User: Which surface of the target does this minibinder cover? The target is a methylated-DNA--[protein]-cysteine S-methyltransferase from Eubacteriales.

Target sequence: MIYSTIASQWGQLIACIDSEDRLVGLWFENQKYFPQIPKEAVWVNCHDPNTTGTLRALLEQLTAYESGSLRHFDLKLAPQGTAFRKLIWDLLLEVPFGETLTYGELGRLAAIRLDRESMSAQAVGGAVGHNPISIVIPCHRVIGASGSLTGYAGGLDKKSALLSHEDLSNPTS

Starting binder sequence: DETVEDFIEKLKARPKSYFEGFEEEMREEGSKYSPGERKERYEEMLRQMPRALIVDLIMFLMFRARREARQ

Folding the sequences together gives this model.
Amino acid sequence: MIYSTIASQWGQLIACIDSEDRLVGLWFENQKYFPQIPKEAVWVNCHDPNTTGTLRALLEQLTAYESGSLRHFDLKLAPQGTAFRKLIWDLLLEVPFGETLTYGELGRLAAIRLDRESMSAQAVGGAVGHNPISIVIPCHRVIGASGSLTGYAGGLDKKSALLSHEDLSNPTS
Amino acid sequence: DETVEDFIEKLKARPKSYFEGFEEEMREEGSKYSPGERKERYEEMLRQMPRALIVDLIMFLMFRARREARQ
Repeated sequence: MIYSTIASQWGQLIACIDSEDRLVGLWFENQKYFPQIPKEAVWVNCHDPNTTGTLRALLEQLTAYESGSLRHFDLKLAPQGTAFRKLIWDLLLEVPFGETLTYGELGRLAAIRLDRESMSAQAVGGAVGHNPISIVIPCHRVIGASGSLTGYAGGLDKKSALLSHEDLSNPTS
Repeated sequence: DETVEDFIEKLKARPKSYFEGFEEEMREEGSKYSPGERKERYEEMLRQMPRALIVDLIMFLMFRARREARQ
């Protein structure tokens, strides 16, 4: 595992890349469910020209996302979690830039995907909240039925800022 | 307007063309595993495929409809 700090307009991010050059984590500093980083962790500078391909691609794509020019991340991802949580994160990856999905809608899609009649709202909410790859897996795009933000591991101010960013960068059709 | 079920029925009416590339990928994946592992992997993939396609279709139509409603 290698780690790197990436600055963003919404705060400092910590990236984690595995030995297969896959993004396994992207966390806001001090967010809920922030992982324990080993004392012997290898830290790299994301601006070093010898940096791994995924870390370089992440930096470039985050910069483009911040400018409003990138609407879809194209990165090698390996989020760690239960099979159910990975299913939820796969569904979230299909929510387009500037769009939102309610927790209820997400739960119904997951239920269909698993051939079940319904899905626990608490299980869905838990999976969304434990997203290990902030921004890239777009859990900020999941909202309550009335449009309420309800929760975000990085805090509601960051969720609101990300949604506003995507709305302002999304040309009115 | 075409419903989700209408679109799924159209996909079912084209089983050979739908699976042409998929069968090649399954054969390549199968060569990586023992005979027993290959069978279990194929069965799991087949069981999940209709649900995954249904979900992909629902999401595609839902967000397309939302985009059109904003115009």

Reply: It covers a patch of helices and loops, where the target's V95, P96, L101, L109 and I112 offer hydrophobic surface among the charged E94, E99, E105, R113 and D115. The binder lays its second helix across it. All structures and binding outcomes here are computed by prediction rather than measured.

User: Give me a call on Q48E with R66K in the binder: keep, cut, or indifferent?

Reply: Keep; predicted binding improves, and this mutant becomes the parent. Both sites are in the second helix, with position 48 off the interface. K66 retains the arginine's salt bridge to the target's E105 but gives up its hydrogen bond to the T100 backbone. The binder's M62 now reaches E105, and its R67 pairs with E99. The smaller lysine may let its neighbours settle, though neither mutation is isolated.

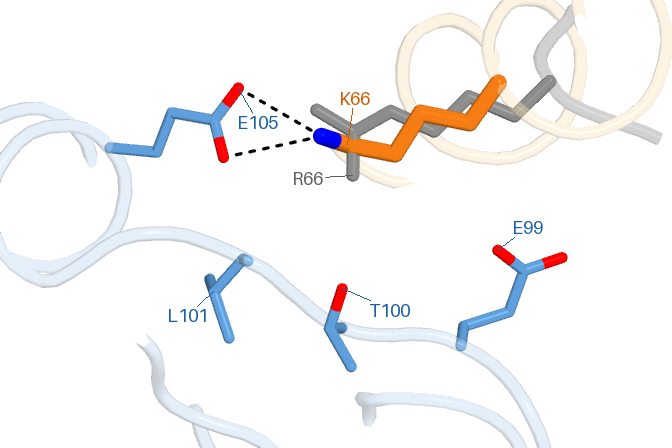
R66K beside the target's E99, T100, L101 and E105, with the old side chain gray, the new one orange and target residues blue. These views use one predicted model apiece and draw its polar contacts as dashes; the text goes by what most predictions agree on, which may be fewer bonds.

User: Do D1S and E24Q reduce the binder's affinity for the target?

Reply: No, predicted affinity is about level, so the parent stays. The binder's N-terminal residue and position 24, in the first helix, each shed a negative charge, but neither engages the target before or after.

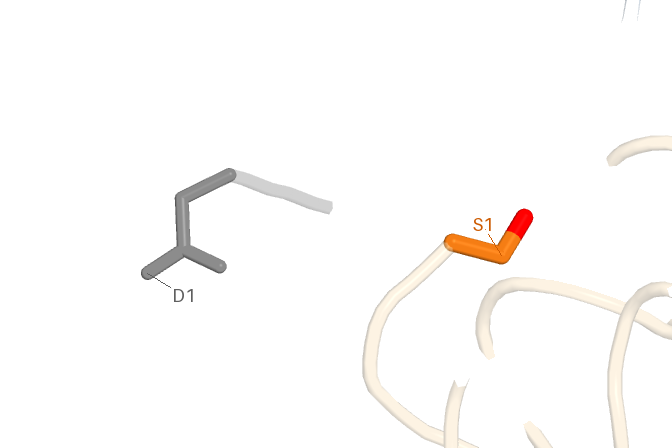
D1S, with the old binder overlaid on the new pose and no target residue near enough to draw.

User: Does F63Q leave binding intact?

Reply: No, it severely impairs predicted binding and is dropped. In the parent, F63 of the second helix rests against the target's V95, P96, E99 and L101. With glutamine, the binder cannot be placed reliably, so its contacts are unknown. Losing the ring's cover over this largely nonpolar loop may contribute.

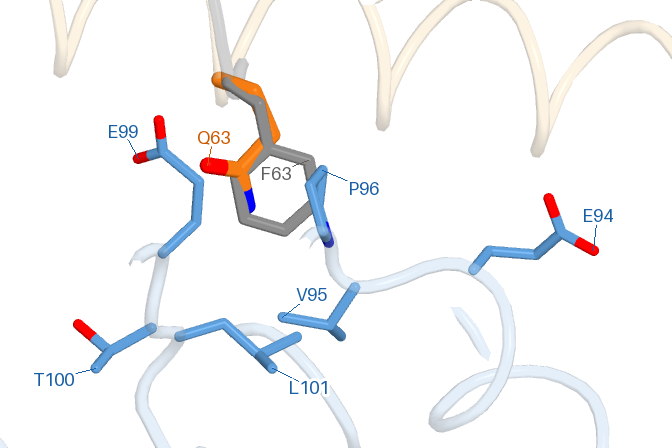
F63Q with the target's E94, V95, P96, E99, T100 and L101.

User: Does M59R strengthen binding to the target?

Reply: No, binding is predicted to weaken, and methionine stays. From the second helix, M59 touches the target's E94 and L109. Arginine keeps only E94, without forming a salt bridge, so it seems to surrender hydrophobic contact for little return. A new salt bridge from the binder's D1 to the target's R71 does not make up the difference.

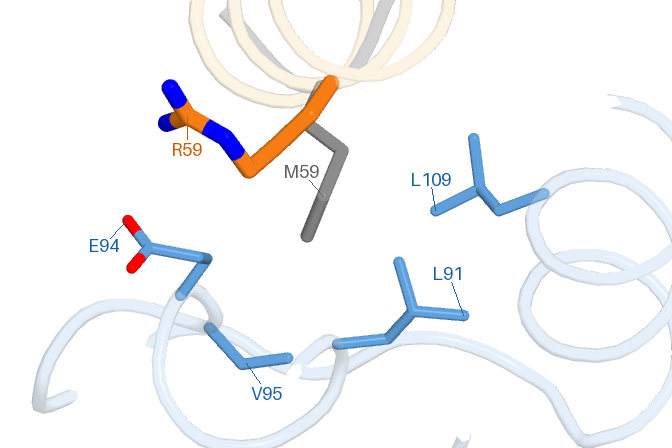
M59R with the target's L91, E94, V95 and L109.

User: What is your call on L11M, K39V and E48R together?

Reply: Indifferent; modelled binding is about flat, and none is carried forward. Position 11 is in the binder's first helix, and 39 and 48 are in its second. All stay clear of the target, which may explain why even a charge reversal passes unnoticed.

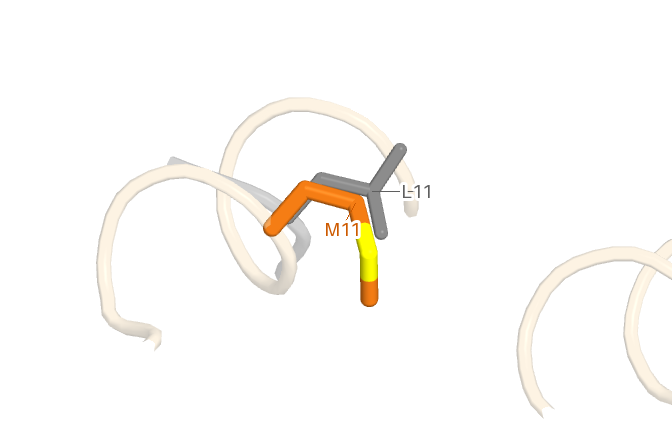
L11M, with no target residue close enough to show.

User: Do K10Y and F63L lower affinity?

Reply: Yes, predicted affinity falls sharply, and both are discarded. K10, in the binder's first helix, has a salt bridge to the target's E94, whereas tyrosine only grazes E94 and P96. L63 keeps the target's P96 and E99 but loses V95 and L101. The binder's R14 picks up E94 and its M59 picks up V95, to little avail. The lost charge, the lost ring or both could be responsible.

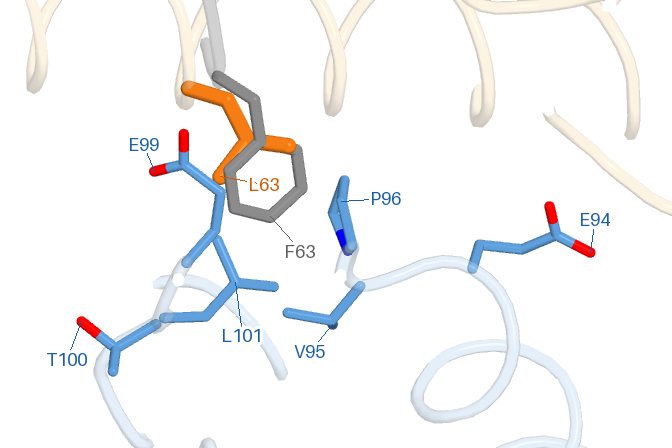
F63L with the target's E94, V95, P96, E99, T100 and L101.

User: Is binding intact after R51F?

Reply: No, it is predicted to be badly impaired, so arginine stays. R51, in the second helix, lies along the target's I112, R113 and D115. Phenylalanine holds none of them, and the binder's A52 also loses R113. This edge probably suits a long, flexible side chain with a positive tip near the aspartate.

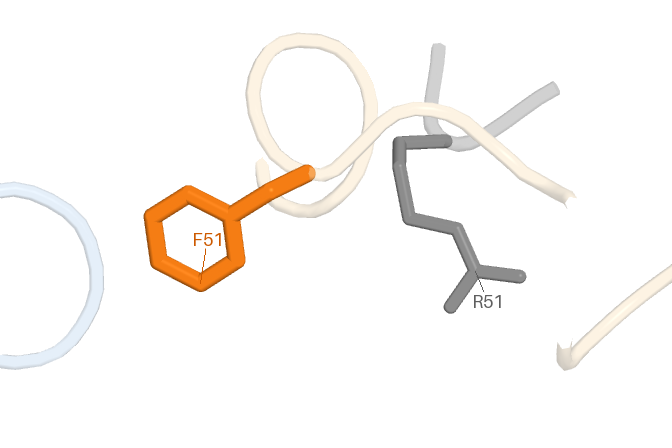
R51F, with the old binder superimposed on the new pose and no target residue within drawing range.

User: Do I54F and I58L strengthen binding?

Reply: No, computed binding stays about the same, and so does the parent. Both sit in the second helix. F54 meets the target's I112 just as isoleucine does, while L58 keeps L109 and adds I112. This hydrophobic spot appears to accept different nonpolar shapes.

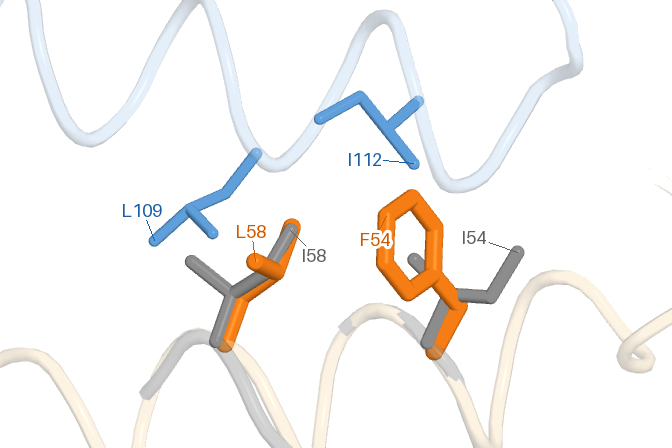
I58L and I54F with the target's L109 and I112.

User: Keep, cut, or indifferent on M62R?

Reply: Cut; predicted binding worsens greatly. The parent's M62, in the second helix, leans against the target's E105. Arginine might seem a natural partner for that glutamate, yet no dependable binding pose emerges. The target's L101 is also nearby, so a bulky charged group may fit poorly.

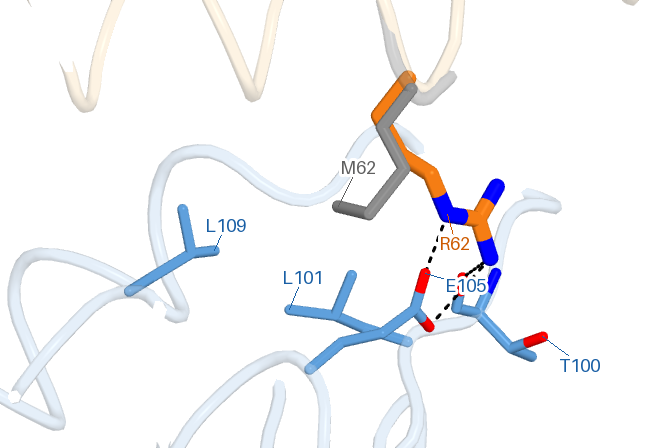
M62R with the target's T100, L101, E105 and L109.

User: Do S31E and K66R reduce affinity?

Reply: Yes, predicted affinity drops, and the parent stands. Position 31, in the first helix, is away from the target. R66 keeps the salt bridge to the target's E105 and recovers the T100 backbone hydrogen bond, but the binder's M62 loses E105 and its R67 loses E99. This mirrors the first mutant and points toward lysine at 66, although each comparison includes another mutation.

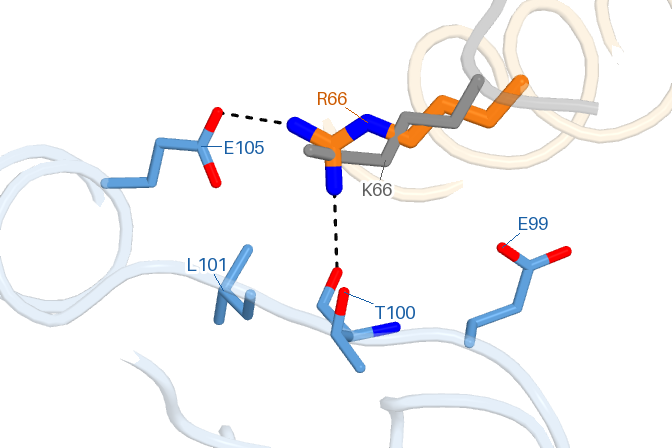
K66R with the target's E99, T100, L101 and E105.

User: Do D1S, P15A and E43K leave binding intact?

Reply: Yes, and they improve it in the prediction, making this the new parent. None of these sites, at the N-terminus and in the first and second helices respectively, touches the target. Elsewhere, the binder's R14 gains a salt bridge to the target's E94, and its R51 hydrogen bonds to the R113 backbone. Removing a helical proline or making the binder less negative could help, but the credit cannot be divided.

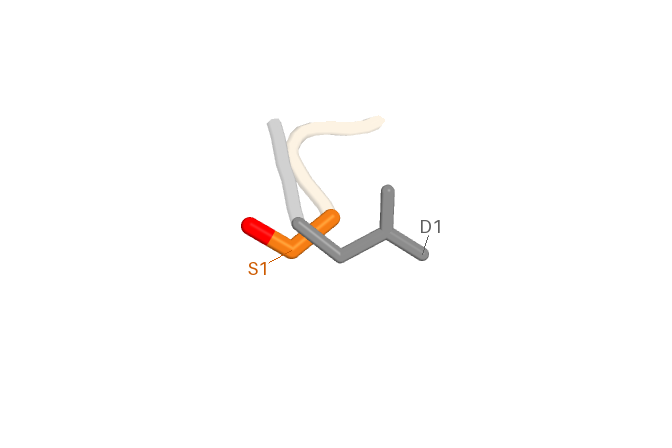
D1S, which has no target residue near enough to be drawn.

User: Does F63N strengthen binding?

Reply: No, predicted binding hardly moves, and phenylalanine stays. Asparagine touches only the target's P96, and the binder's M62 loses L101. In possible compensation, the binder's M59 reaches V95 and its K66 hydrogen bonds to the T100 backbone. So the ring is not indispensable, though the contacts do not fully explain why asparagine fares so much better than glutamine.

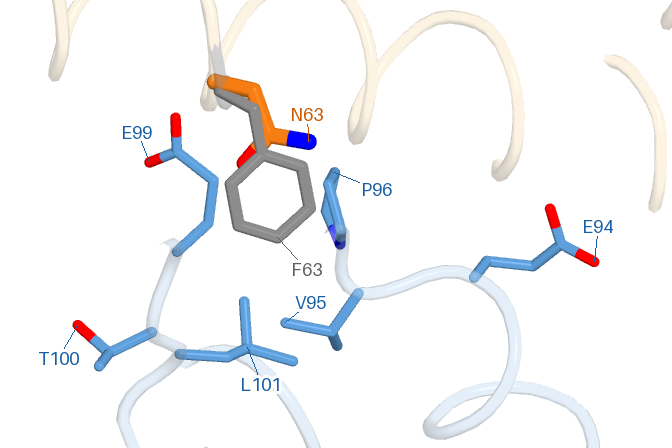
F63N with the target's E94, V95, P96, E99, T100 and L101.

User: Give me a call on F63Y.

Reply: Keep; binding is predicted to improve, and this becomes the parent. Y63 trades the target's V95 and L101 for T100, hydrogen bonding to its backbone while still covering P96 and E99. The binder's M59 takes over V95, and its K66 also bonds to the T100 backbone. Tyrosine plausibly suits a loop offering both nonpolar surface and exposed backbone.

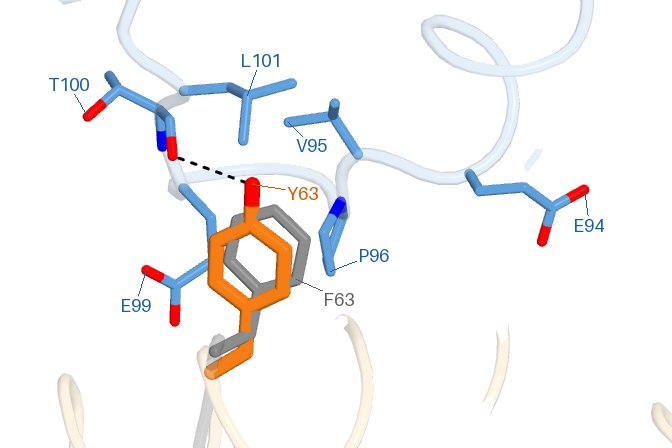
F63Y with the target's E94, V95, P96, E99, T100 and L101.

User: Do E2M, E24Q and Y63F reduce affinity?

Reply: Yes, modelled affinity declines, so the tyrosine parent stays. Binder positions 2, near the N-terminus, and 24 do not reach the target. F63 returns to the target's V95 and L101, but the T100 hydrogen bonds from positions 63 and 66 disappear, as does M59's contact with V95. Those losses may matter, though the other mutations cannot be ruled out.

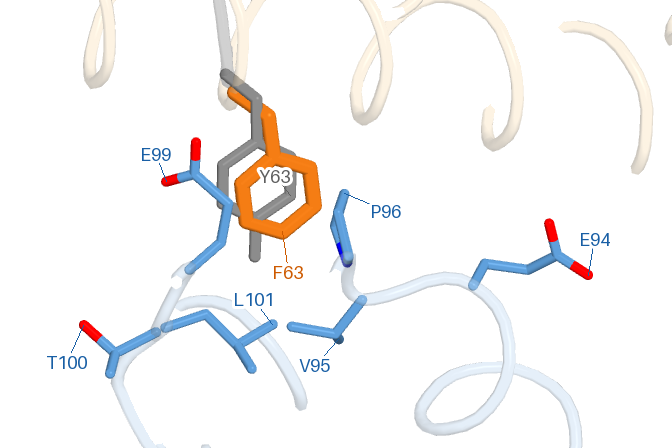
Y63F with the target's E94, V95, P96, E99, T100 and L101.

User: Do P50M and Y63F leave binding intact?

Reply: Yes, and predicted binding improves, so both are kept. The binder shows the same exchange at 63 and the same losses as the previous mutant, but its R67 now forms a salt bridge to the target's E99. Position 50 makes no target contact, though replacing proline may steady the second helix. Since Y63F appears in both a weaker and a stronger mutant, its companions evidently matter.

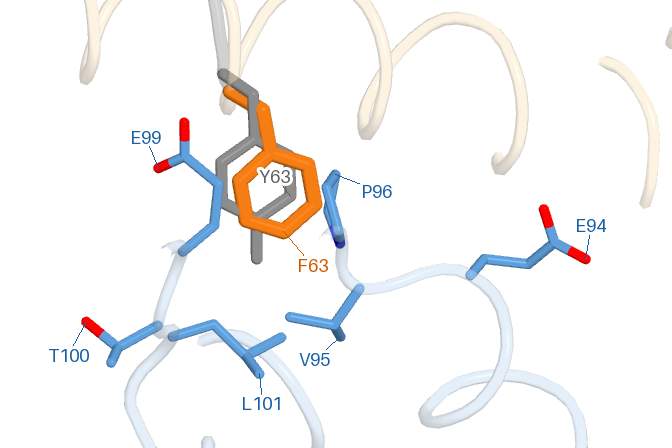
Y63F among the target's E94, V95, P96, E99, T100 and L101.

User: Which design is best overall?

Reply: That last mutant, which is predicted to bind far better than the start, with a confidently modelled interface. It carries D1S, P15A, E43K, Q48E, P50M and R66K.

Final binder sequence: SETVEDFIEKLKARAKSYFEGFEEEMREEGSKYSPGERKERYKEMLREMMRALIVDLIMFLMFRAKREARQ

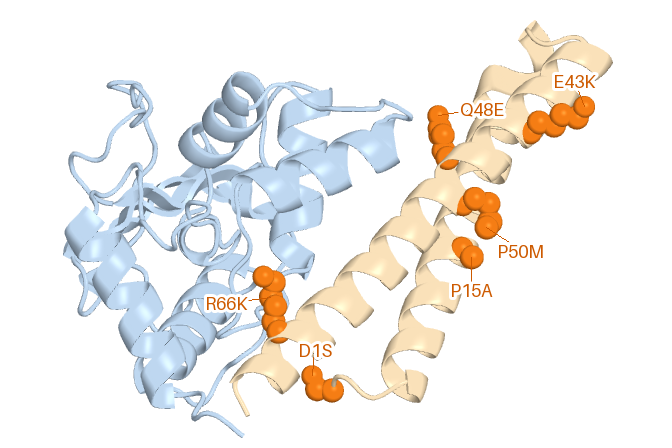
The final complex, with the target pale blue, the binder pale orange and side chains that differ from the start as orange spheres.

User: What does this target want from a binder?

Reply: The predictions favor a helix with a nonpolar centre and positively charged edges. The binder's V55, I58, M59 and M62 cover the target's L101, L109 and I112, with some freedom of hydrophobic shape at 54 and 58. At 63 they favor phenylalanine or tyrosine against the loop around the target's P96, while asparagine is tolerated.

Around that centre, the binder's K10 and R14 pair with the target's E94, K66 with E105, and R67 and R70 with E99. Its R51 lies against the target's R113 and D115, and its Y18 hydrogen bonds to R113. Replacing the helical prolines at binder positions 15 and 50 accompanies predicted gains, though never in isolation.

The predictions argue against arginine at binder positions 59 and 62, despite the nearby glutamates, against phenylalanine at 51 and against glutamine at 63. More tentatively, they also disfavor K10Y combined with F63L, and arginine in place of lysine at 66.